# Antibody Fv substitutions against a tail assembly chaperone

The target is the tail assembly chaperone from *Actinoplanes rishiriensis*, possibly one domain of it.

Target sequence: MPSFSLDDIRCAAEAKYGSTDIDLGSRIVKLLNPLRLPKTRRLALVAVQEKLNTEGADQEALLSEALTLVAESSPAAKALMSAVGDDLAVLVEIFARYSEGTQAGEASPSAG

Starting Fv, numbered sequentially along each chain: VH: EVQLVESGGGLVQPGGSLRLSCAASGFTFSKYYMSWVRQAPGKGLEWVSLILDERLPRYADSVKGRFIISRDNSKNTLYLQMNSLRAEDTAVYYCARSLNLRGMDVWGQGTTVTVSS VL: DIQLTQSPSFLSASVGDRVTITCRASQGMLANFAWYQQKPGKAPKLLIYGAKNLKSGVPSRFSGSGSGTEFKLTISSLQPEDFATYYCQQIDWGFRITFGQGTRLEIK

A model of the two together, with the target as the first chain:
């Protein structure tokens, strides 16, 4: 039966589920693929999801909360949100890049 | 009464263009995100495009670069400009609204687009 | 894109039966989730949003459950008007939408 080293499996996961990097000039902020988030942060995203469905939900605040939950760390999240401010168009564009980066690239756009 | 009414469908040759319109009434149009969803004959639902406001369109990969979604909030109208049409674009096209990221709670009756030689 | 796979693709059942349709997502971190009913020649109709919230006017025999990668639609006692095709739908945090392939529910 074939076996696979944990390092090979980890490398495949990192290639498939890489971060989305946002360059603020002063630093780079990494937004982690959802499959690379700790369980506690994944559960917090589910809670944001539930809040989106309540009457009168503040969607912009909830999108900002979701963005902070996918950042690599609390200091990174704070830096990013300070740079974005309350600019909805920027927030949505960051999520657009994040969504594109979380798509599986295993069909080999660069290898093929 | 809340309504969405699509128009502009028809028969067009491959490589051609067509513009769909969706007239909205009975609600504050600018409050809602708007989508186009299509359904090929005998097939399932396929999302085509979403627009949050005039500056924030989103597209399915299958139509990106060929289709342009837009809205005119002063006329309560959603548009879909379809260029470089292909046979696989043949479908009933629905417009739909959604509040925030919720499901699409109101749909139009659909307009039929047929792309055939 | 997050792919949604429904099971079963086809279901034959009798009036009064309890049925469950399952929708599995390729990733668990979608922003929102919904279920739709569609009858032939008609536009889809929203049944459930937020995985579990019944849309106003939808009969209470419909319920939704699930989170993460697995979601279920349950009809507790089928009525004649429930024979239709059912679709699941997700939206991700980048505002991209996908539908499941559909489940056709027919009378036995």
């Amino acid at each position: 039966m074939p076996s696979f080293s944990l390092d090979d499996i980890r490398c495949a996961a990192e290639a498939k589920y890489g971060s989305t990097d946002i360059d603020l000039g002063s630093r780079i902020v990494k937004l982690l693929n959802p499959l690379r988030l700790p369980k506690t942060r994944r559960l917090a995203l589910v809670a944001v999801q539930e809040k989106l469905n309540t009457e009168g939900a503040d969607q912009e605040a909830l999108l900002s909360e979701a963005l902070t939950l996918v950042a690599e760390s609390s200091p990174a999240a704070k830096a990013l949100m300070s740079a974005v401010g309350d600019d909805l168009a920027v927030l949505v564009e960051i999520f657009a890049r994040y969504s594109e980066g979380t798509q599986a690239g295993e069909a080999s756009p660069s290898a093929g | 009464e809340v309504q969405l009414v699509e128009s502009g469908g028809g028969l067009v040759q491959p490589g051609g263009s067509l513009r769909l319109s969706c007239a909205a009434s009975g609600f504050t149009f600018s409050k809602y995100y708007m989508s186009w969803v299509r359904q090929a004959p005998g097939k399932g639902l396929e999302w085509v495009s979403l627009i949050l406001d005039e500056r924030l369109p989103r597209y399915a990969d299958s139509v990106k670069g060929r289709f342009i979604i837009s809205r005119d909030n002063s006329k309560n109208t959603l548009y879909l400009q379809m260029n470089s049409l292909r046979a696989e674009d043949t479908a009933v096209y629905y417009c739909a609204r959604s509040l925030n990221l919720r499901g699409m709670d109101v749909w139009g009756q659909g307009t039929t687009v047929t792309v055939s030689s | 894109d997050i792919q949604l796979t429904q099971s079963p693709s086809f279901l034959s059942a009798s009036v009064g039966d309890r049925v469950t349709i399952t929708c599995r997502a390729s990733q668990g971190m979608l922003a929102n989730f919904a279920w739709y009913q569609q009858k032939p020649g008609k536009a889809p109709k929203l049944l459930i949003y937020g995985a579990k919230n019944l849309k106003s006017g939808v009969p209470s025999r419909f319920s939704g459950s699930g989170s993460g990668t697995e979601f279920k639609l349950t009809i507790s006692s089928l009525q004649p008007e429930d024979f239709a095709t059912y679709y699941c739908q997700q939206i991700d945090w980048g505002f991209r939408i996908t539908f499941g392939q559909g489940t056709r529910l027919e009378i036995k």

Every structure here is a model, and every binding outcome is computed from it rather than measured.

## The CDR3 loops and nearby framework

The first mutant is VH Arg102Leu. The arginine hydrogen-bonds to the backbone of target Asn53 and Thr54. Predicted binding is weaker than for the starting design. Leucine lies against target Asn53, Thr54 and Glu55, but its side chain cannot donate hydrogen bonds, which probably matters on this polar stretch. Bonds from VH Tyr33 and VL Ala31 to the target also disappear.

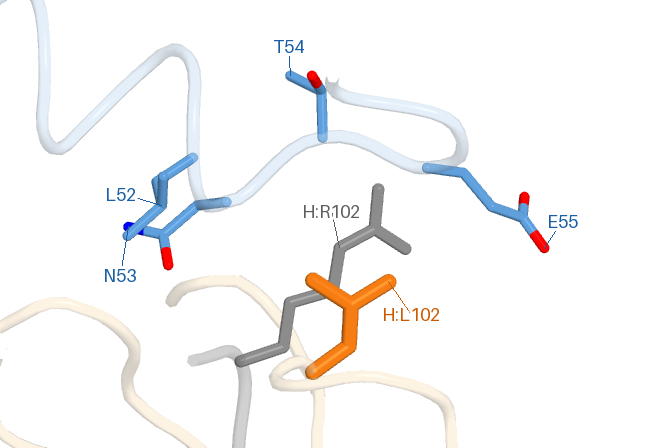
VH Arg102Leu beside target Asn53, Thr54 and Glu55, with the old side chain gray, the new one orange and target residues blue. Only one of the repeated predictions is pictured each time, with dashes for its possible hydrogen bonds; the description keeps to bonds found in a majority of the models.

VL Phe95Pro replaces a ring that rests on target Val92. Computed binding goes down. The model finds no reliable pose, so any reason is a guess: proline may reach the valine poorly or distort CDR-L3.

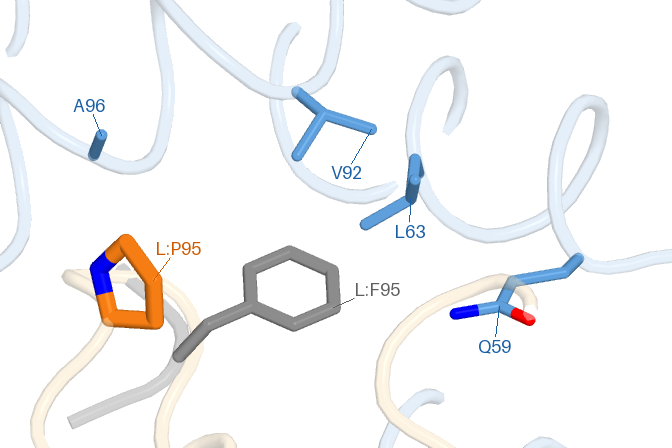
VL Phe95Pro with target Gln59, Leu63, Val92 and Ala96.

VL Tyr49Asp changes a framework residue that only grazes target Asn53. Predicted affinity is about the same, so the starting design stays. Aspartate makes no consistent contact, and the tyrosine probably contributed little.

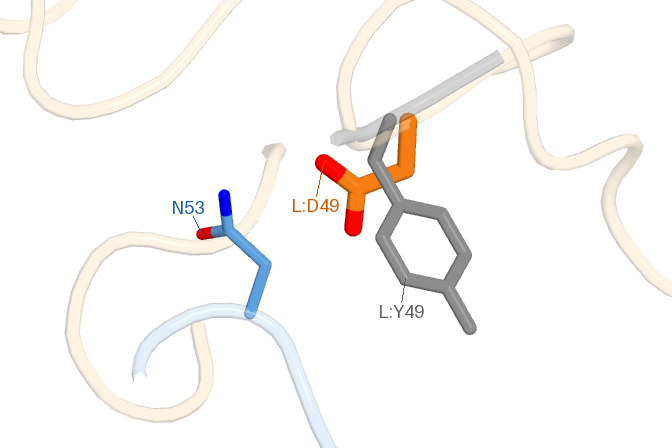
VL Tyr49Asp near target Asn53.

VL Asp92Glu lengthens a side chain that brushes target Ser99. Computed binding hardly moves, and the substitution is not kept. Glutamate hydrogen-bonds to target Gln103, but such a bond may gain little over bonding to water.

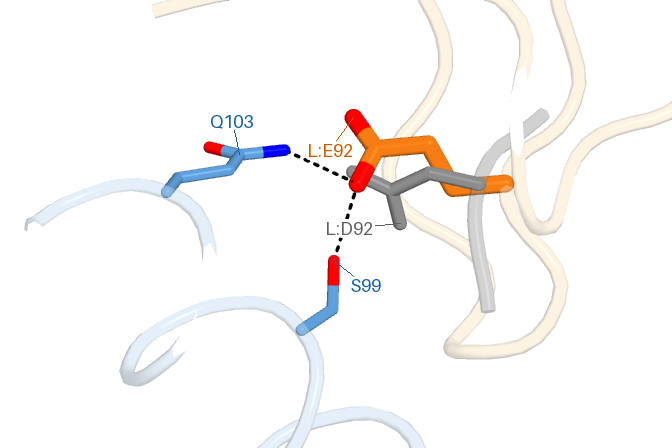
VL Asp92Glu with target Ser99 and Gln103, the old binder overlaid on the new pose.

The next mutant pairs VL Ala31Ser with VL Phe95Leu. The alanine's backbone bonds to target Gln49, and the phenylalanine sits on target Val92. This pair is predicted to bind better and becomes the best design so far. Serine and leucine keep those same contacts, so the contacts don't explain the gain, and neither substitution can be credited alone.

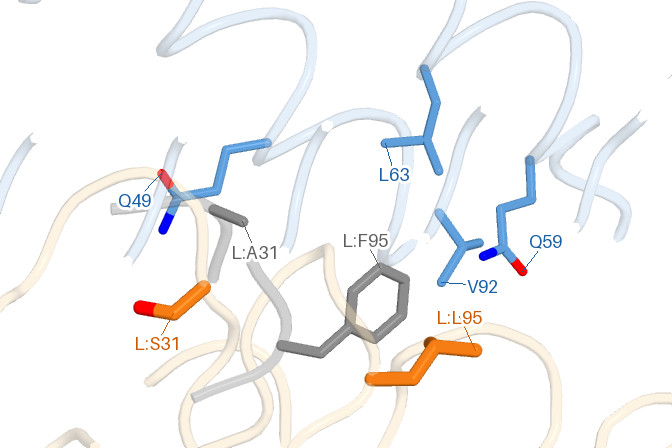
VL Ala31Ser and VL Phe95Leu with target Gln49, Gln59, Leu63 and Val92.

## VL Met29 and the VL glycines

VL Met29Leu comes together with VL Gly50Leu. The methionine contacts target Pro34, while the glycine just skims target Asn53. Predicted affinity is lower than for the best design so far. VL Leu29 still meets Pro34, VL Leu50 presses on Asn53, and the Fv adds contacts with target Val92 and Gln103. A greasy side chain beside the polar asparagine may be unfavorable, though either substitution could be responsible.

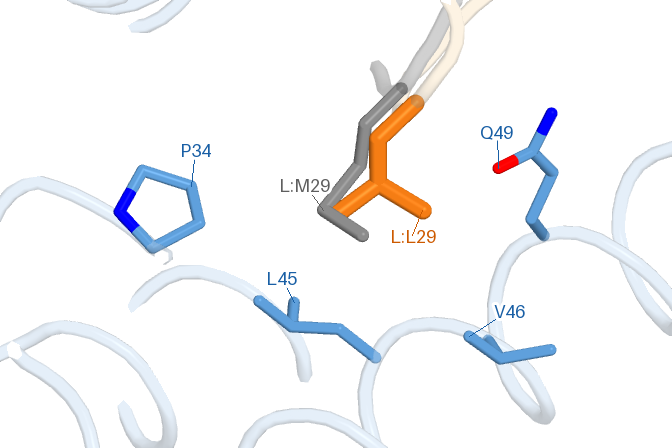
VL Met29Leu with target Pro34, Leu45, Val46 and Gln49.

VL Met29Thr plus VL Gly94Met changes the same Pro34 contact and a glycine lying lightly against target Val92, Phe95 and Ala96. Computed binding goes down sharply. No dependable pose emerges. Crowding at VL position 94 is plausible, but this pair cannot separate it from the loss of Met29.

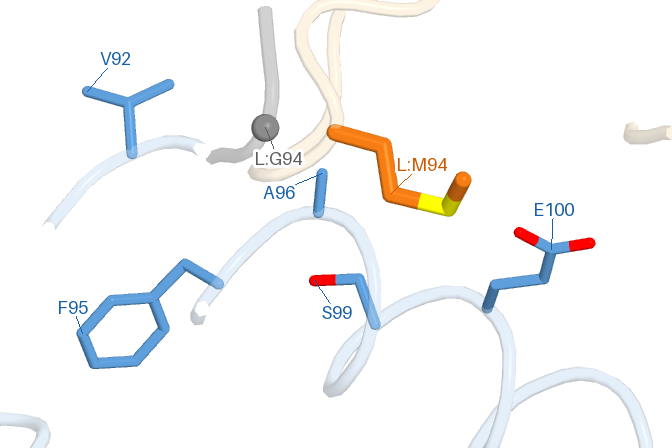
VL Gly94Met with target Val92, Phe95, Ala96, Ser99 and Glu100.

VL Gly94Phe alters that glycine alone, where it faces the target helix carrying Val92 and Ala96. The mutant is predicted to bind far worse. Again the model cannot place the Fv with confidence, suggesting that there is no room for a ring.

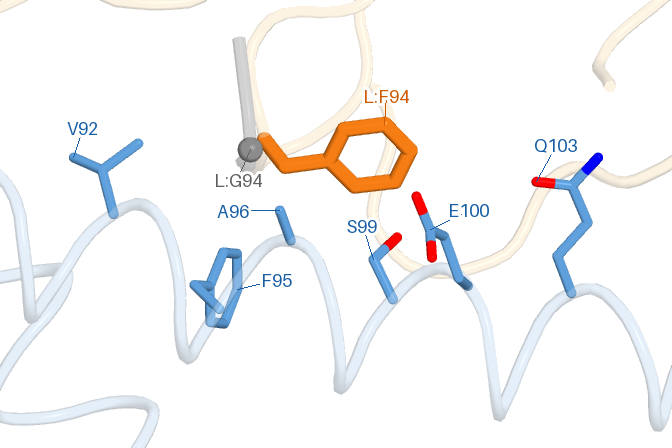
VL Gly94Phe with target Val92, Phe95, Ala96, Ser99, Glu100 and Gln103.

VL Gly50Pro returns to the glycine that skims target Asn53. Predicted binding is weaker. Proline packs against the asparagine, as leucine did. Both may crowd a residue that VL Asn32 and VH Arg102 use for hydrogen bonding.

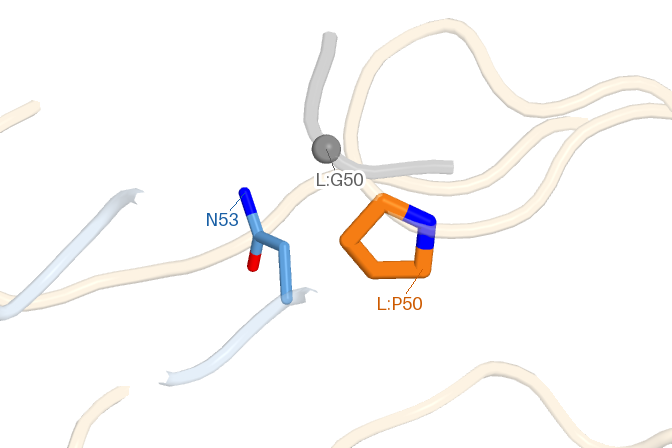
VL Gly50Pro beside target Asn53.

VL Gly94Thr puts a small polar side chain in place of the glycine next to target Val92, Phe95 and Ala96. Predicted affinity is much lower, and the pose is again uncertain. With methionine, phenylalanine and threonine faring alike, the loop probably needs either glycine's tiny size or a backbone shape that glycine allows.

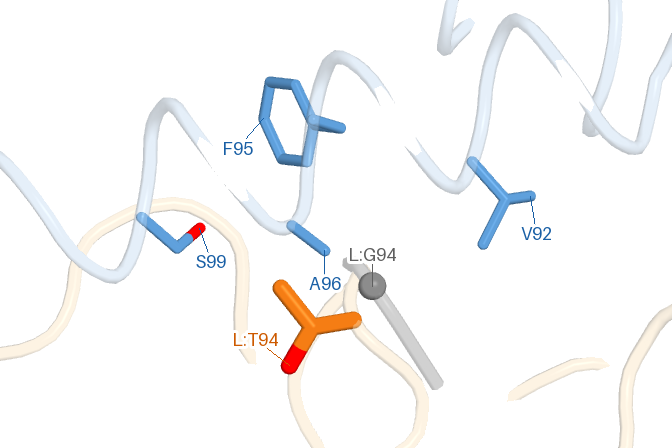
VL Gly94Thr with target Val92, Phe95, Ala96 and Ser99.

VL Gly28Asn replaces a glycine in faint contact with target Gln49. Computed binding is essentially unchanged, and the glycine stays. Asparagine finds no lasting partner, so it probably sits where there is spare room.

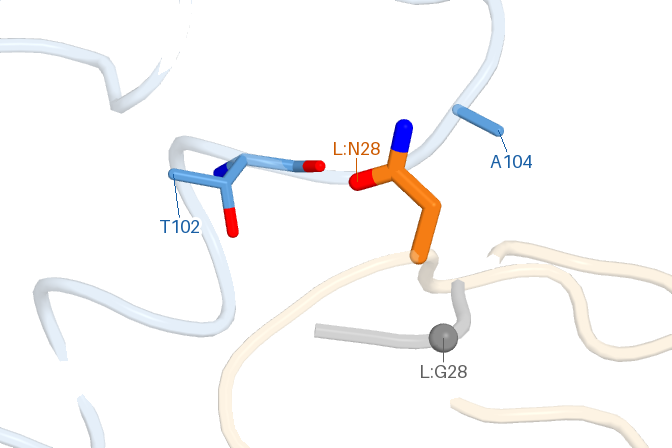
VL Gly28Asn near target Thr102 and Ala104.

## CDR-L1 and VH Asn100

VL Ser31Trp enlarges the residue whose backbone bonds to target Gln49. Computed binding goes down. The pose shifts, and the new ring settles on target Leu52, Leu63, Ala66 and Phe95, a patch that VL Trp93 already uses. Trp93 loses target Val48 and Leu52 and picks up target Tyr98, which VL Leu30 gives up. The two tryptophans seem to compete for one site.

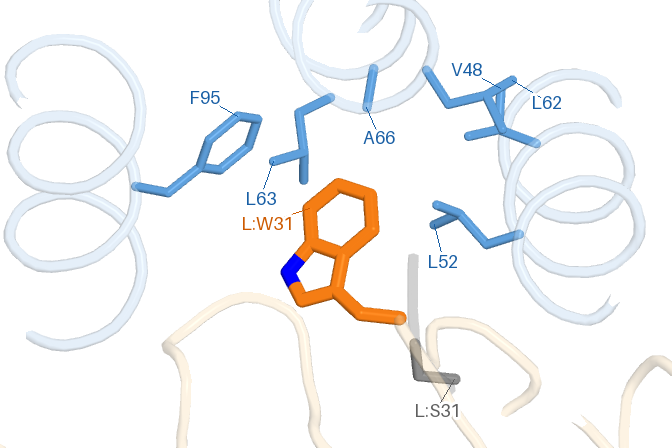
VL Ser31Trp with target Val48, Leu52, Leu63, Ala66 and Phe95, the old binder overlaid on the new pose.

VH Asn100Gly is combined with VL Ser31Val. In the best design so far, the asparagine bonds to the backbone of target Ala57, and the serine's backbone bonds to target Gln49. This mutant is predicted to bind worse. Both new residues make only glancing contacts, and VL Asn32 loses its bond to target Asn53. The missing hydrogen bonds are a likely cause, but the two substitutions cannot be disentangled.

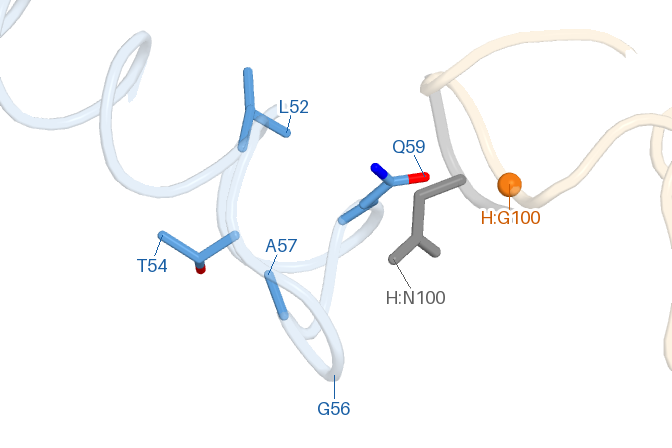
VH Asn100Gly with target Leu52, Thr54, Gly56, Ala57 and Gln59.

VL Leu30Asn swaps out a leucine that packs against target Tyr98. Predicted binding is far weaker. There is no trustworthy pose to inspect, but a polar amide is probably a poor substitute for a hydrophobic anchor against that ring.

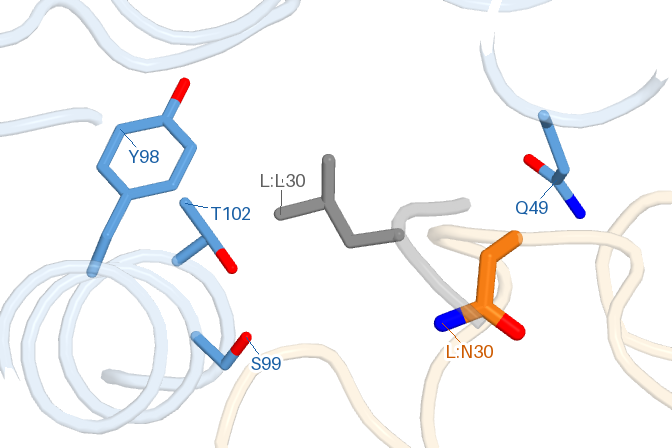
VL Leu30Asn with target Gln49, Tyr98, Ser99 and Thr102, the mutant overlaid on the earlier design's pose.

## Around target Leu52

VH Leu101Tyr changes a residue that only lightly meets target Leu52 and Gln59. Predicted affinity is higher, making this the best design so far. Tyrosine packs against both and hydrogen-bonds to Gln59, while VL Asn32 gains a bond to the backbone of target Gln49. A ring with a polar tip seems well suited to this partly hydrophobic, partly polar spot.

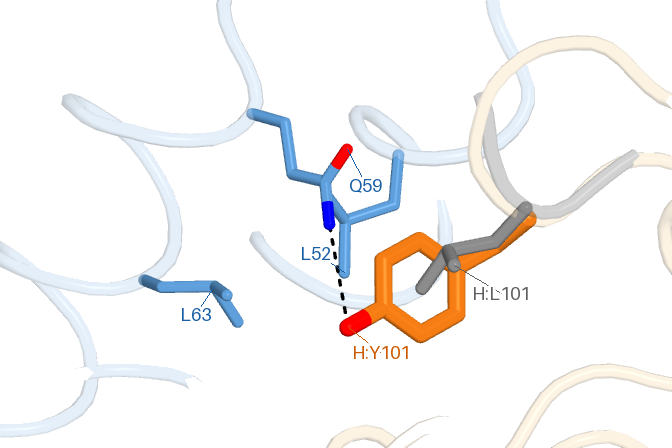
VH Leu101Tyr with target Leu52, Gln59 and Leu63.

VL Ser31Val appears again, now with VL Leu95Met. The serine's backbone bonds to target Gln49, and the leucine contacts target Val92. Computed binding goes down. Methionine keeps the Val92 contact, while valine touches target Leu52 and bonds through its backbone to target Asn53. VL Leu30 gains a bond to Gln49 but loses target Tyr98, and VL Asn32 loses its Gln49 bond. Both Val31 mutants disturb CDR-L1, which hints at a poor fit, although neither isolates the valine.

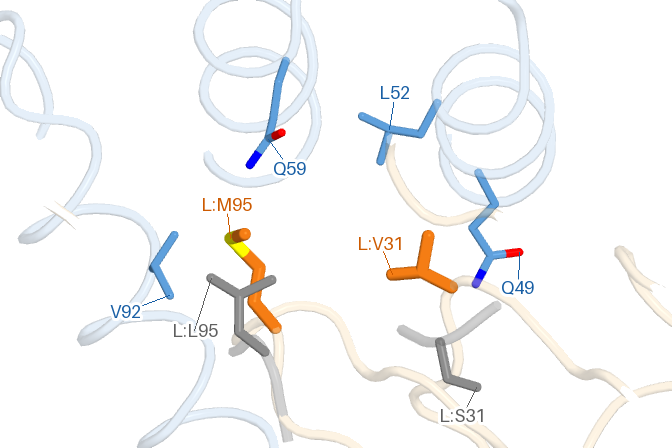
VL Ser31Val and VL Leu95Met with target Gln49, Leu52, Gln59 and Val92.

VL Trp93Phe shrinks the ring that sits among target Leu45, Val48, Gln49, Leu52, Leu63, Ala66 and Phe95. The mutant is predicted to bind better and is kept. Phenylalanine retains all of these except Leu45. The VL N-terminus also rearranges, with Ile2 meeting target Ser99 and the Asp1 backbone bonding to target Glu100, despite their like charges. The smaller ring may seat more comfortably, though the contacts alone do not establish why.

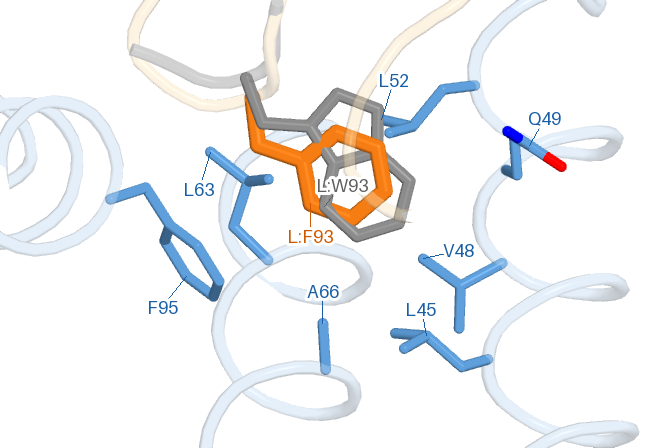
VL Trp93Phe with target Leu45, Val48, Gln49, Leu52, Leu63, Ala66 and Phe95.

## The complete interface

That last mutant is the best overall. It carries VH Leu101Tyr with VL Ala31Ser, Trp93Phe and Phe95Leu. Its modelled interface is confident, and its predicted binding is far stronger than at the start.

Final Fv: VH: EVQLVESGGGLVQPGGSLRLSCAASGFTFSKYYMSWVRQAPGKGLEWVSLILDERLPRYADSVKGRFIISRDNSKNTLYLQMNSLRAEDTAVYYCARSLNYRGMDVWGQGTTVTVSS VL: DIQLTQSPSFLSASVGDRVTITCRASQGMLSNFAWYQQKPGKAPKLLIYGAKNLKSGVPSRFSGSGSGTEFKLTISSLQPEDFATYYCQQIDFGLRITFGQGTRLEIK

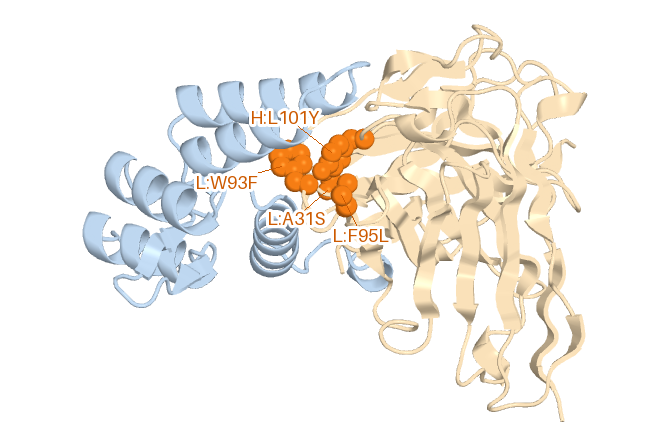
The final complex, with the target pale blue, the binder pale orange and side chains that differ from the start as orange spheres.

The predictions favor an aromatic ring at VL position 93, phenylalanine over tryptophan, in the hydrophobic patch of target Val48, Leu52, Leu63, Ala66 and Phe95. Around it they favor further nonpolar contacts: VL Leu30 on target Tyr98, VL Met29 on target Pro34 and VL Leu95 on target Val92. Support for the last two comes from paired substitutions.

On the polar side, they favor hydrogen-bonding partners: VH Tyr101 and Tyr33 for target Gln59, VH Arg102 and Asn100 for the target backbone around Asn53 and Thr54, and VL Asn32 for target Gln49 and Asn53. A small residue at VL position 31 seems to keep CDR-L1 aligned with Gln49.

The predictions also favor keeping glycine at VL position 50 and especially 94. They disfavor proline at VL 95, a bulky ring at VL 31, asparagine at VL 30 and leucine at VH 102. The substitutions tried at VL 28, 49 and 92 make little difference to computed binding, even when one adds a hydrogen bond.